The target is a SigE family RNA polymerase sigma factor from Herbidospora.

Target sequence: MYDAEGFRKFVAVRGRALSRAAFLLTGDHAKAEDLMQETLAKAAAKWRRVSAADDPEAYLKTIMINQLRTWHRHRSLVFFPTSEPPETAAPPPDTELKIVLRHALTTLTAKQRIVLYLRFYEDLPEAQIAARLGCSVGTVKRHTHDALKRLRKAGIHEPA

Starting minibinder sequence: MTRKEKKDLVDSLKAQLADAQKKLKEARADLIREDLGHQPIRTKIAILIKKVKWFKFLIFIIESL

Backbone model:
């Protein structure tokens, strides 16, 4: 079907940017890959609707964020360790930047990462973030404040 | 992270941002000159816009630490 070819071309062009978004939202490369795969599967199933949207990439990012929120609703039910450590793929060697960024992002809660992503990466107004997340503008402001406070504490290692 | 390490990292990211911004300006000029609907140039512009957003956000995060 011609829609499948359009989807593949979209992913080829936009996939790196979507992968970056997934990493910012999860703070972890393995989780970002899983989130990306699930997002793309849903986008492929809805490709007619996605490709017809005014901003297909924004539509995919909405799918991604909703999938991430679904993960966090089910986290205690789905992924407590059974009795074995998870199998680890060897991570690639990290640069100094990647190490620092991973630390910063994992300091934050999932809600804090989502709010910072929408506020400062996507540049959405707080009212639009509140509407998307189903919370008040005050709650968005509180998440933003708490996230910045956590980042500042995570960065205090040496005298200025 | 030390103050020097933070400054070096931010400086490196700002250099990468400036390079991406320069390439974006050049690509937009190329689009105008090439009388335009060239999909590869439009694709290049879209990629560079995302790089600029990426580096700006990284600088924001590191400066917040």

All structures and effects on binding are a model's plausible predictions, not measurements.

The first step changes Lys50 to Asp in the binder's second helix, and predicted binding rises. The lysine lies against target Ala17 and forms a salt bridge with target Glu57. The aspartate pairs instead with target Arg14, although it now sits near the like charge of Glu57. Binder Trp54 and Phe60 also gain contacts with target Leu101 and Leu116, respectively, while binder Leu9 loses target Val100. This arginine-rich part of the target seems to suit an acid better than a base. The variant becomes the parent, the design on which further replacements are made.

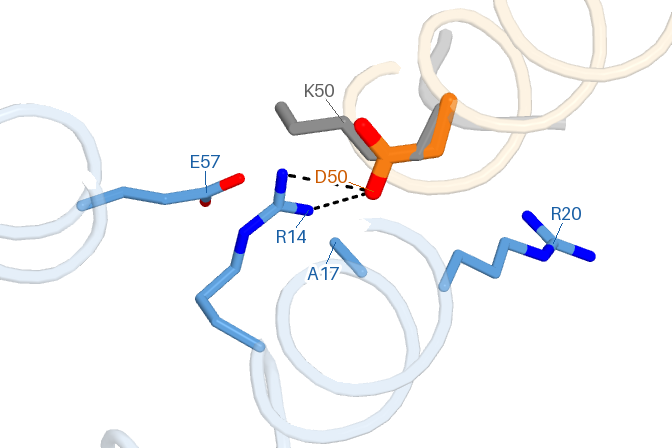
Lys50 to Asp, with the old side chain in gray, the new one in orange, and target Arg14, Ala17, Arg20 and Glu57 in blue. The close-ups each come from a single predicted structure, whose polar contacts are dashed; a bond that most other predictions lack is treated as absent in the text.

Given Arg3 to Gln in the binder's first helix, the model expects essentially unaltered binding. The arginine only grazes target Glu158, and the glutamine finds no lasting partner. Little appears to depend on so marginal a contact, and the parent is kept.

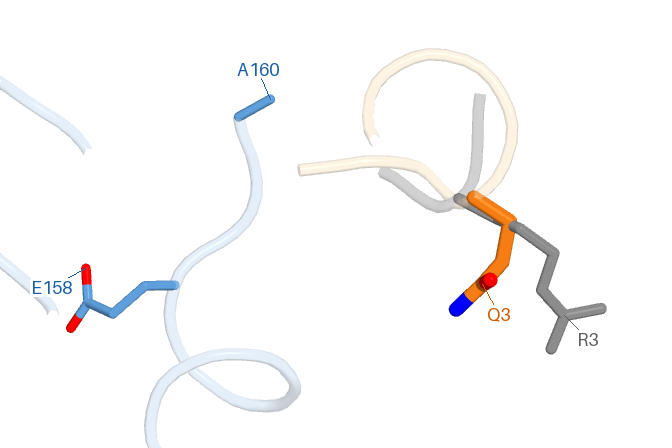
Arg3 to Gln, with target Glu158 and Ala160.

Once Phe60 to Tyr is introduced in the second helix, the predicted interaction persists much as before. Both rings rest on target Phe120 and Leu148, but the tyrosine lacks the contact with target Leu116, and binder Ile61 parts from target Leu101. This nonpolar patch seems to tolerate a hydroxyl without rewarding it, so Phe60 stays.

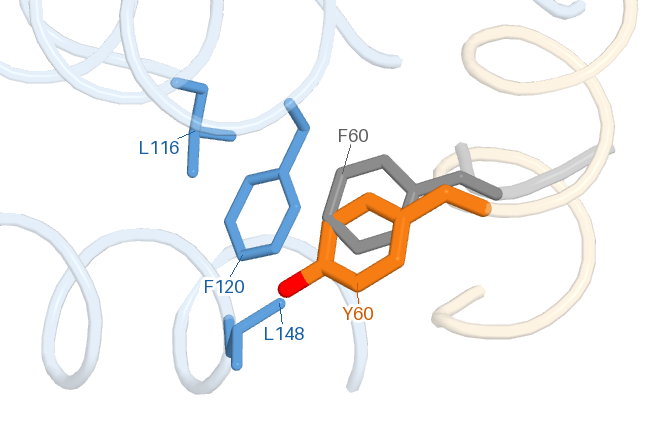
Phe60 to Tyr, with target Leu116, Phe120 and Leu148.

Set against the parent, Asp50 to Tyr gives weaker predicted binding. The tyrosine meets target Ala17 and hydrogen-bonds to target Glu57, but the salt bridge to target Arg14 is gone. Lysine and tyrosine thus share the same partners and both fall short of aspartate, which suggests that negative charge is what counts here. Asp50 is retained.

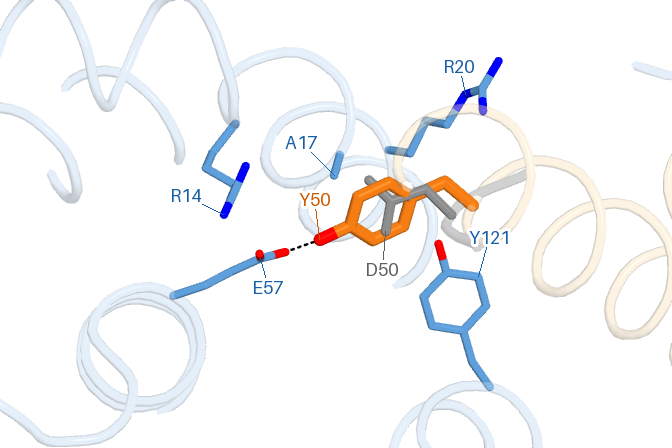
Asp50 to Tyr, with target Arg14, Ala17, Arg20, Glu57 and Tyr121.

Modelled binding, given Glu5 to Val in the first helix, stays level. The glutamate has no steady partner in the parent, and the valine merely brushes target Glu96. Removing an acid from the neighborhood of another might relieve repulsion, but no benefit shows and the parent stands.

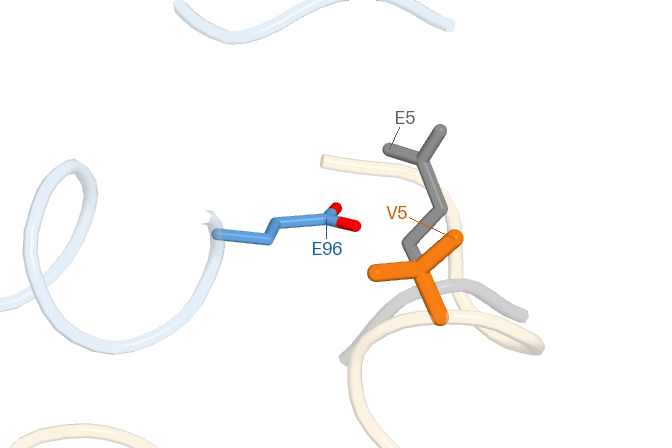
Glu5 to Val, with target Glu96.

With Ile61 to Thr in the second helix, the model expects diminished binding. Either side chain touches target Leu101, but in the variant binder Phe60 loses target Leu116. Threonine keeps the branched shape of isoleucine while being smaller and polar, and its hydroxyl is probably poorly satisfied among leucines. Ile61 is kept.

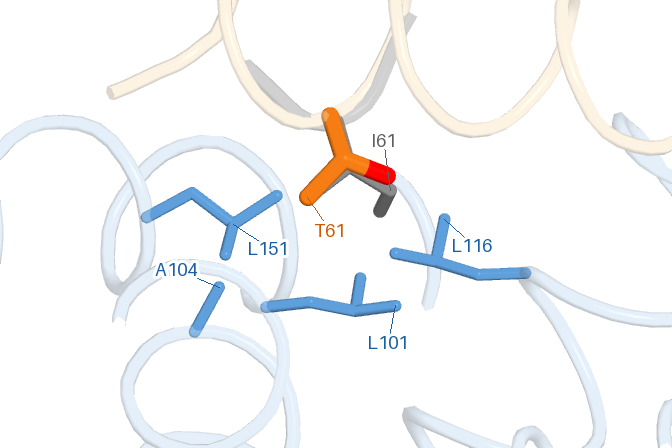
Ile61 to Thr, with target Leu101, Ala104, Leu116 and Leu151.

When Ser64 to Phe is introduced at the end of the second helix, the computed interaction weakens. The serine sits against target Leu151, and its backbone hydrogen-bonds to that of target Arg152. The ring contacts both residues and target Leu148, but the hydrogen bond disappears. Elsewhere, binder Phe60 loses target Leu116, and binder Asp50 exchanges target Arg14 for Arg20 and Tyr121. The added bulk may shift the whole helix, at a cost that the new packing does not repay. Ser64 remains.

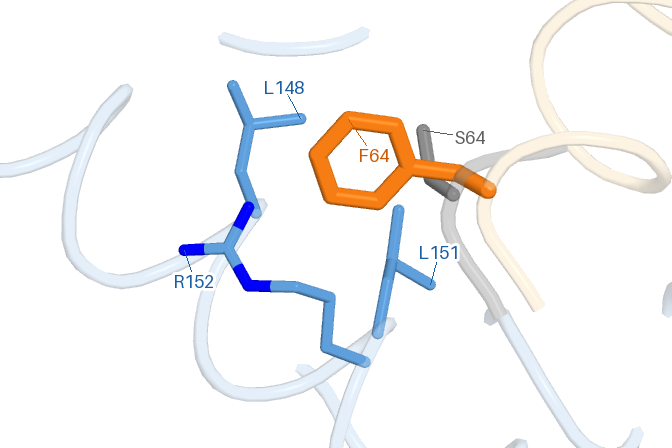
Ser64 to Phe, with target Leu148, Leu151 and Arg152.

Thr43 to Glu, early in the second helix, is predicted to be equivalent to the parent. The threonine scarcely reaches target Val13, whereas the longer glutamate settles against it. Its carboxylate gains no salt bridge, however, and the replacement is not carried forward.

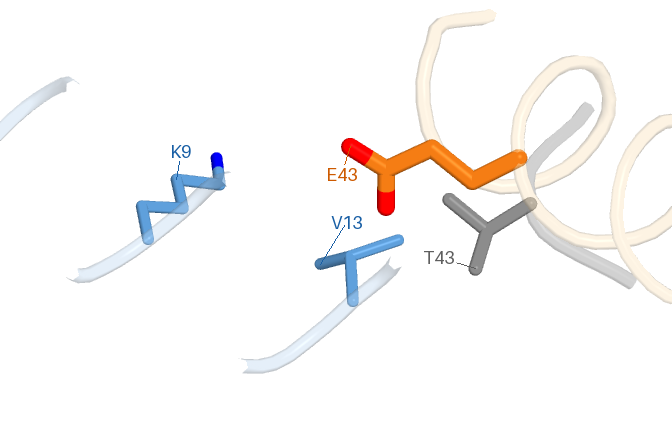
Thr43 to Glu, with target Lys9 and Val13.

In the next step, Ile61 to Arg, predicted binding drops sharply. The isoleucine lies against target Leu101, but the model cannot place the arginine variant reliably, so its contacts are unknown. A long, charged side chain presumably cannot be buried on this nonpolar surface, a reading consistent with the milder loss for threonine. The parent is kept.

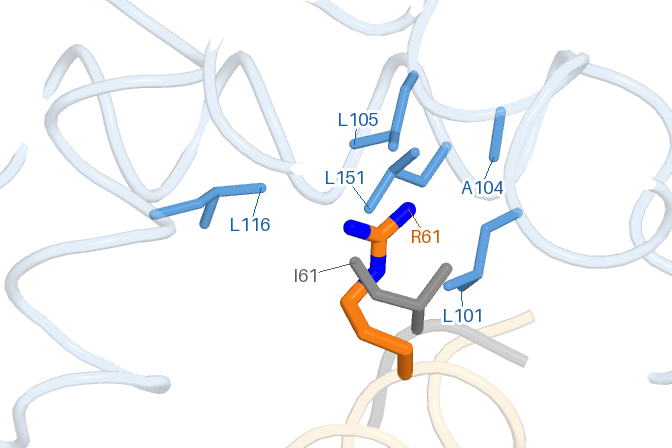
Ile61 to Arg, with target Leu101, Ala104, Leu105, Leu116 and Leu151.

Given Phe57 to Val in the second helix, expected binding is about unaltered. Though much smaller, the valine keeps the ring's contacts with target Leu24, Phe120 and Tyr121, while binder Trp54 loses target Leu101. An aromatic side chain appears dispensable here, but nothing is gained and Phe57 stays.

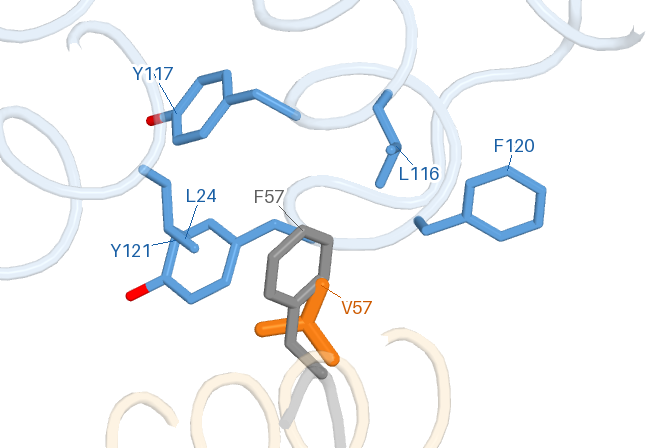
Phe57 to Val, with target Leu24, Leu116, Tyr117, Phe120 and Tyr121.

Once Phe57 to Leu is introduced, the modelled interaction weakens. The leucine holds target Leu24 and Tyr121 but not Phe120, and binder Phe60 loses target Leu116. Lost volume alone cannot be the reason, since the smaller valine is tolerated. Shape is the likelier cause, as phenylalanine and valine both reach target Phe120. The parent again keeps Phe57.

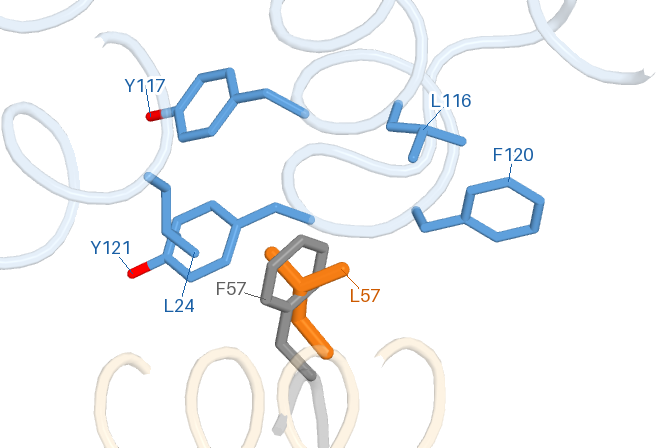
Phe57 to Leu, with target Leu24, Leu116, Tyr117, Phe120 and Tyr121.

Compared with the parent, Met1 to Phe at the binder's amino terminus gives equivalent predicted binding. The ring preserves the methionine's contact with target Val100 and adds target Ile156, while binder Trp54 loses target Leu101. Gain and loss may cancel, or packing at a chain end may count for little. Met1 is retained.

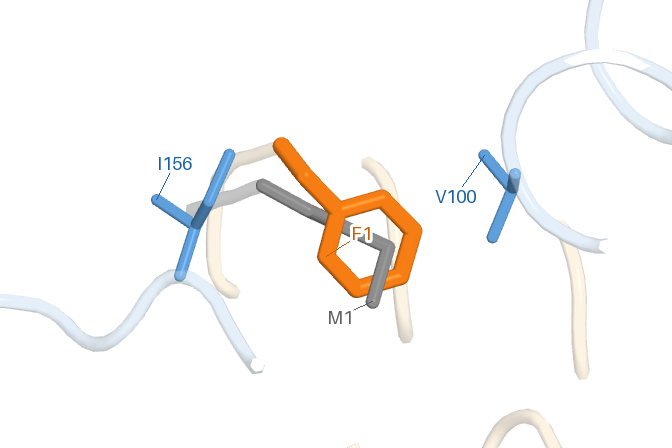
Met1 to Phe, with target Val100 and Ile156.

Computed binding, given Lys51 to Met in the second helix, stays level. The lysine makes only glancing contact with target Arg20, and the methionine has no persistent partner. Simply removing a positive charge near that arginine seems to achieve little, and the parent is unchanged.

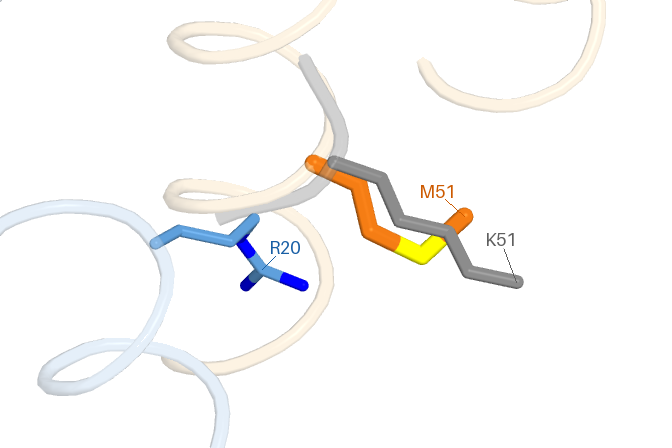
Lys51 to Met, with target Arg20.

With Glu5 to Arg, the model expects much the same binding. Unlike the unpaired glutamate, the arginine forms a salt bridge with target Glu96. Ion pairs exposed to water often yield little net energy, which may explain why acidic, nonpolar and basic side chains all fare alike here. Glu5 stays.

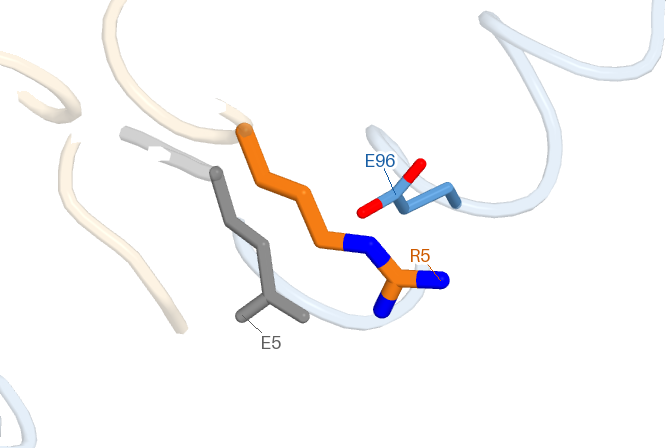
Glu5 to Arg, with target Glu96.

Once Lys51 to Asp is introduced, the predicted interaction strengthens. Where the lysine hardly meets target Arg20, the aspartate forms salt bridges with both Arg16 and Arg20, a helical turn apart on the target. Binder Arg3 also pairs with target Glu158, while binder Trp54 loses target Leu101. Because neutral methionine brings no benefit, the gain probably comes from added attraction more than from relieved repulsion. This variant, carrying Asp50 and Asp51, becomes the parent.

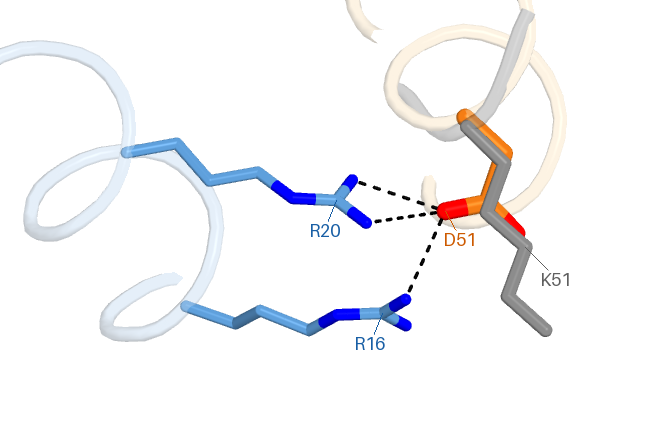
Lys51 to Asp, with target Arg16 and Arg20.

Against this parent, Leu58 to Ser in the second helix is computed to be equivalent. The leucine contacts target Leu101, and the serine touches both that residue and target Leu97. Binder Trp54 gains target Phe23, Leu97 and Lys98, whereas binder Leu9 and Phe60 lose target Leu97 and Leu116, respectively. Repacking around the tryptophan may compensate for the smaller side chain. Leu58 is kept.

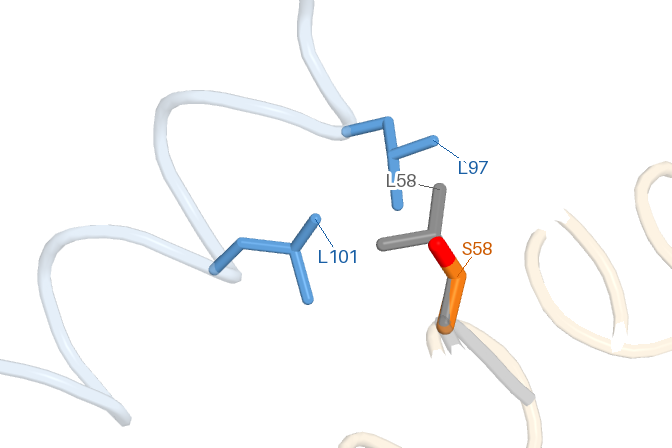
Leu58 to Ser, with target Leu97 and Leu101.

Predicted binding, given Thr43 to Asp, rises. The aspartate rests against target Val13, which the threonine only skims, and binder Ala46 now meets target Arg14, though binder Arg3 loses its bridge to target Glu158. These contacts do not fully explain the gain, since glutamate also reaches Val13 without benefit. The shorter acid may sit better beside the basic patch, but the two are tried on different parents. Asp43 is carried forward.

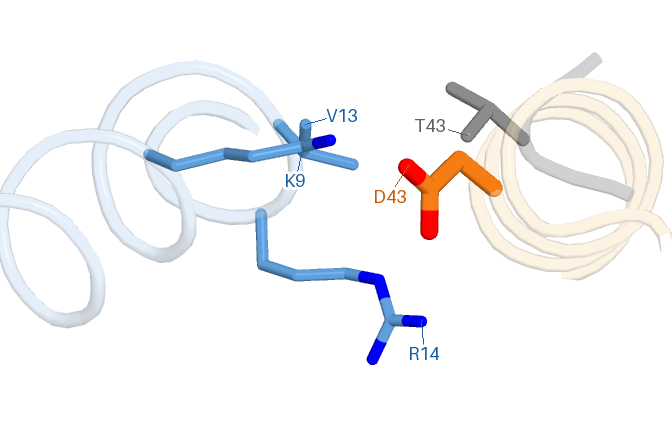
Thr43 to Asp, with target Lys9, Val13 and Arg14.

Given Leu9 to Tyr in the first helix, the model expects no real change in binding. Both side chains lie on target Leu97. Binder Met1 and Ile62 lose target Val100, while binder Glu5 is no longer close to the like charge of target Glu96, so lost packing and eased repulsion may balance. Leu9 remains.

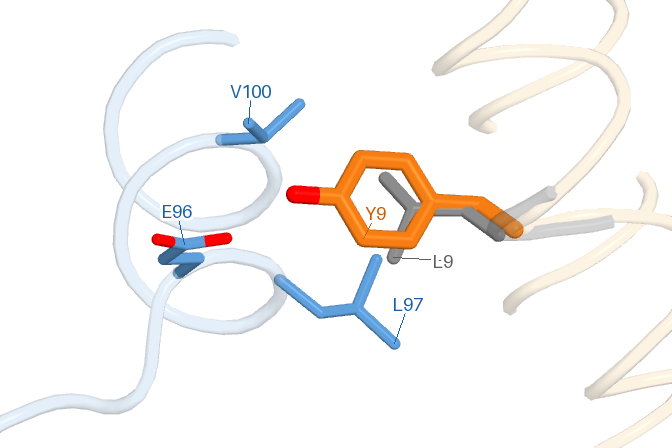
Leu9 to Tyr, with target Glu96, Leu97 and Val100.

The best design overall combines Thr43 to Asp, Lys50 to Asp and Lys51 to Asp. It is predicted to bind far better than the starting design, and its interface is modelled with confidence.

Final sequence: MTRKEKKDLVDSLKAQLADAQKKLKEARADLIREDLGHQPIRDKIAILIDDVKWFKFLIFIIESL

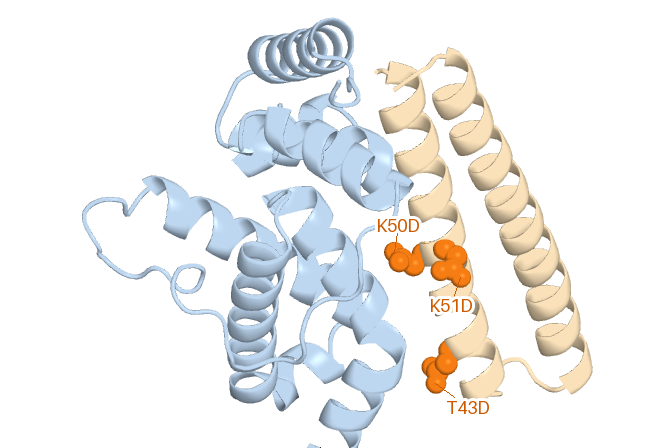
The final complex, with the target in pale blue, the binder in pale orange, and binder Asp43, Asp50 and Asp51 as orange spheres.

The predictions favor a binder whose second helix presents short acidic side chains to the target's basic patch and nonpolar ones to the adjoining hydrophobic surface. In the final model, binder Asp51 bridges target Arg16 and Arg20. Binder Asp50 pairs with target Arg20 and Lys61 and hydrogen-bonds to target Tyr121, so its charge seems to matter more than its earlier partnership with target Arg14. Aspartate is also favored at position 43, beside target Val13. Binder Lys53 pairs with target Glu122, though its importance is untested.

On the hydrophobic surface, binder Trp54 and Phe57 cover target Leu24 and Tyr121, and binder Phe60 lies on target Leu116, Phe120 and Leu148. Position 57 accepts phenylalanine or valine, and position 60 phenylalanine or tyrosine. Position 61 favors nonpolar isoleucine, even though its contact with target Leu101 is not a steady feature of the final model, and position 64 favors the small serine, with its backbone hydrogen bond intact. The replacements tried at binder positions 1, 3, 5, 9 and 58 make little difference. The predictions argue against lysine or tyrosine at 50, leucine at 57, a bulky ring at 64, and threonine or, above all, arginine at 61.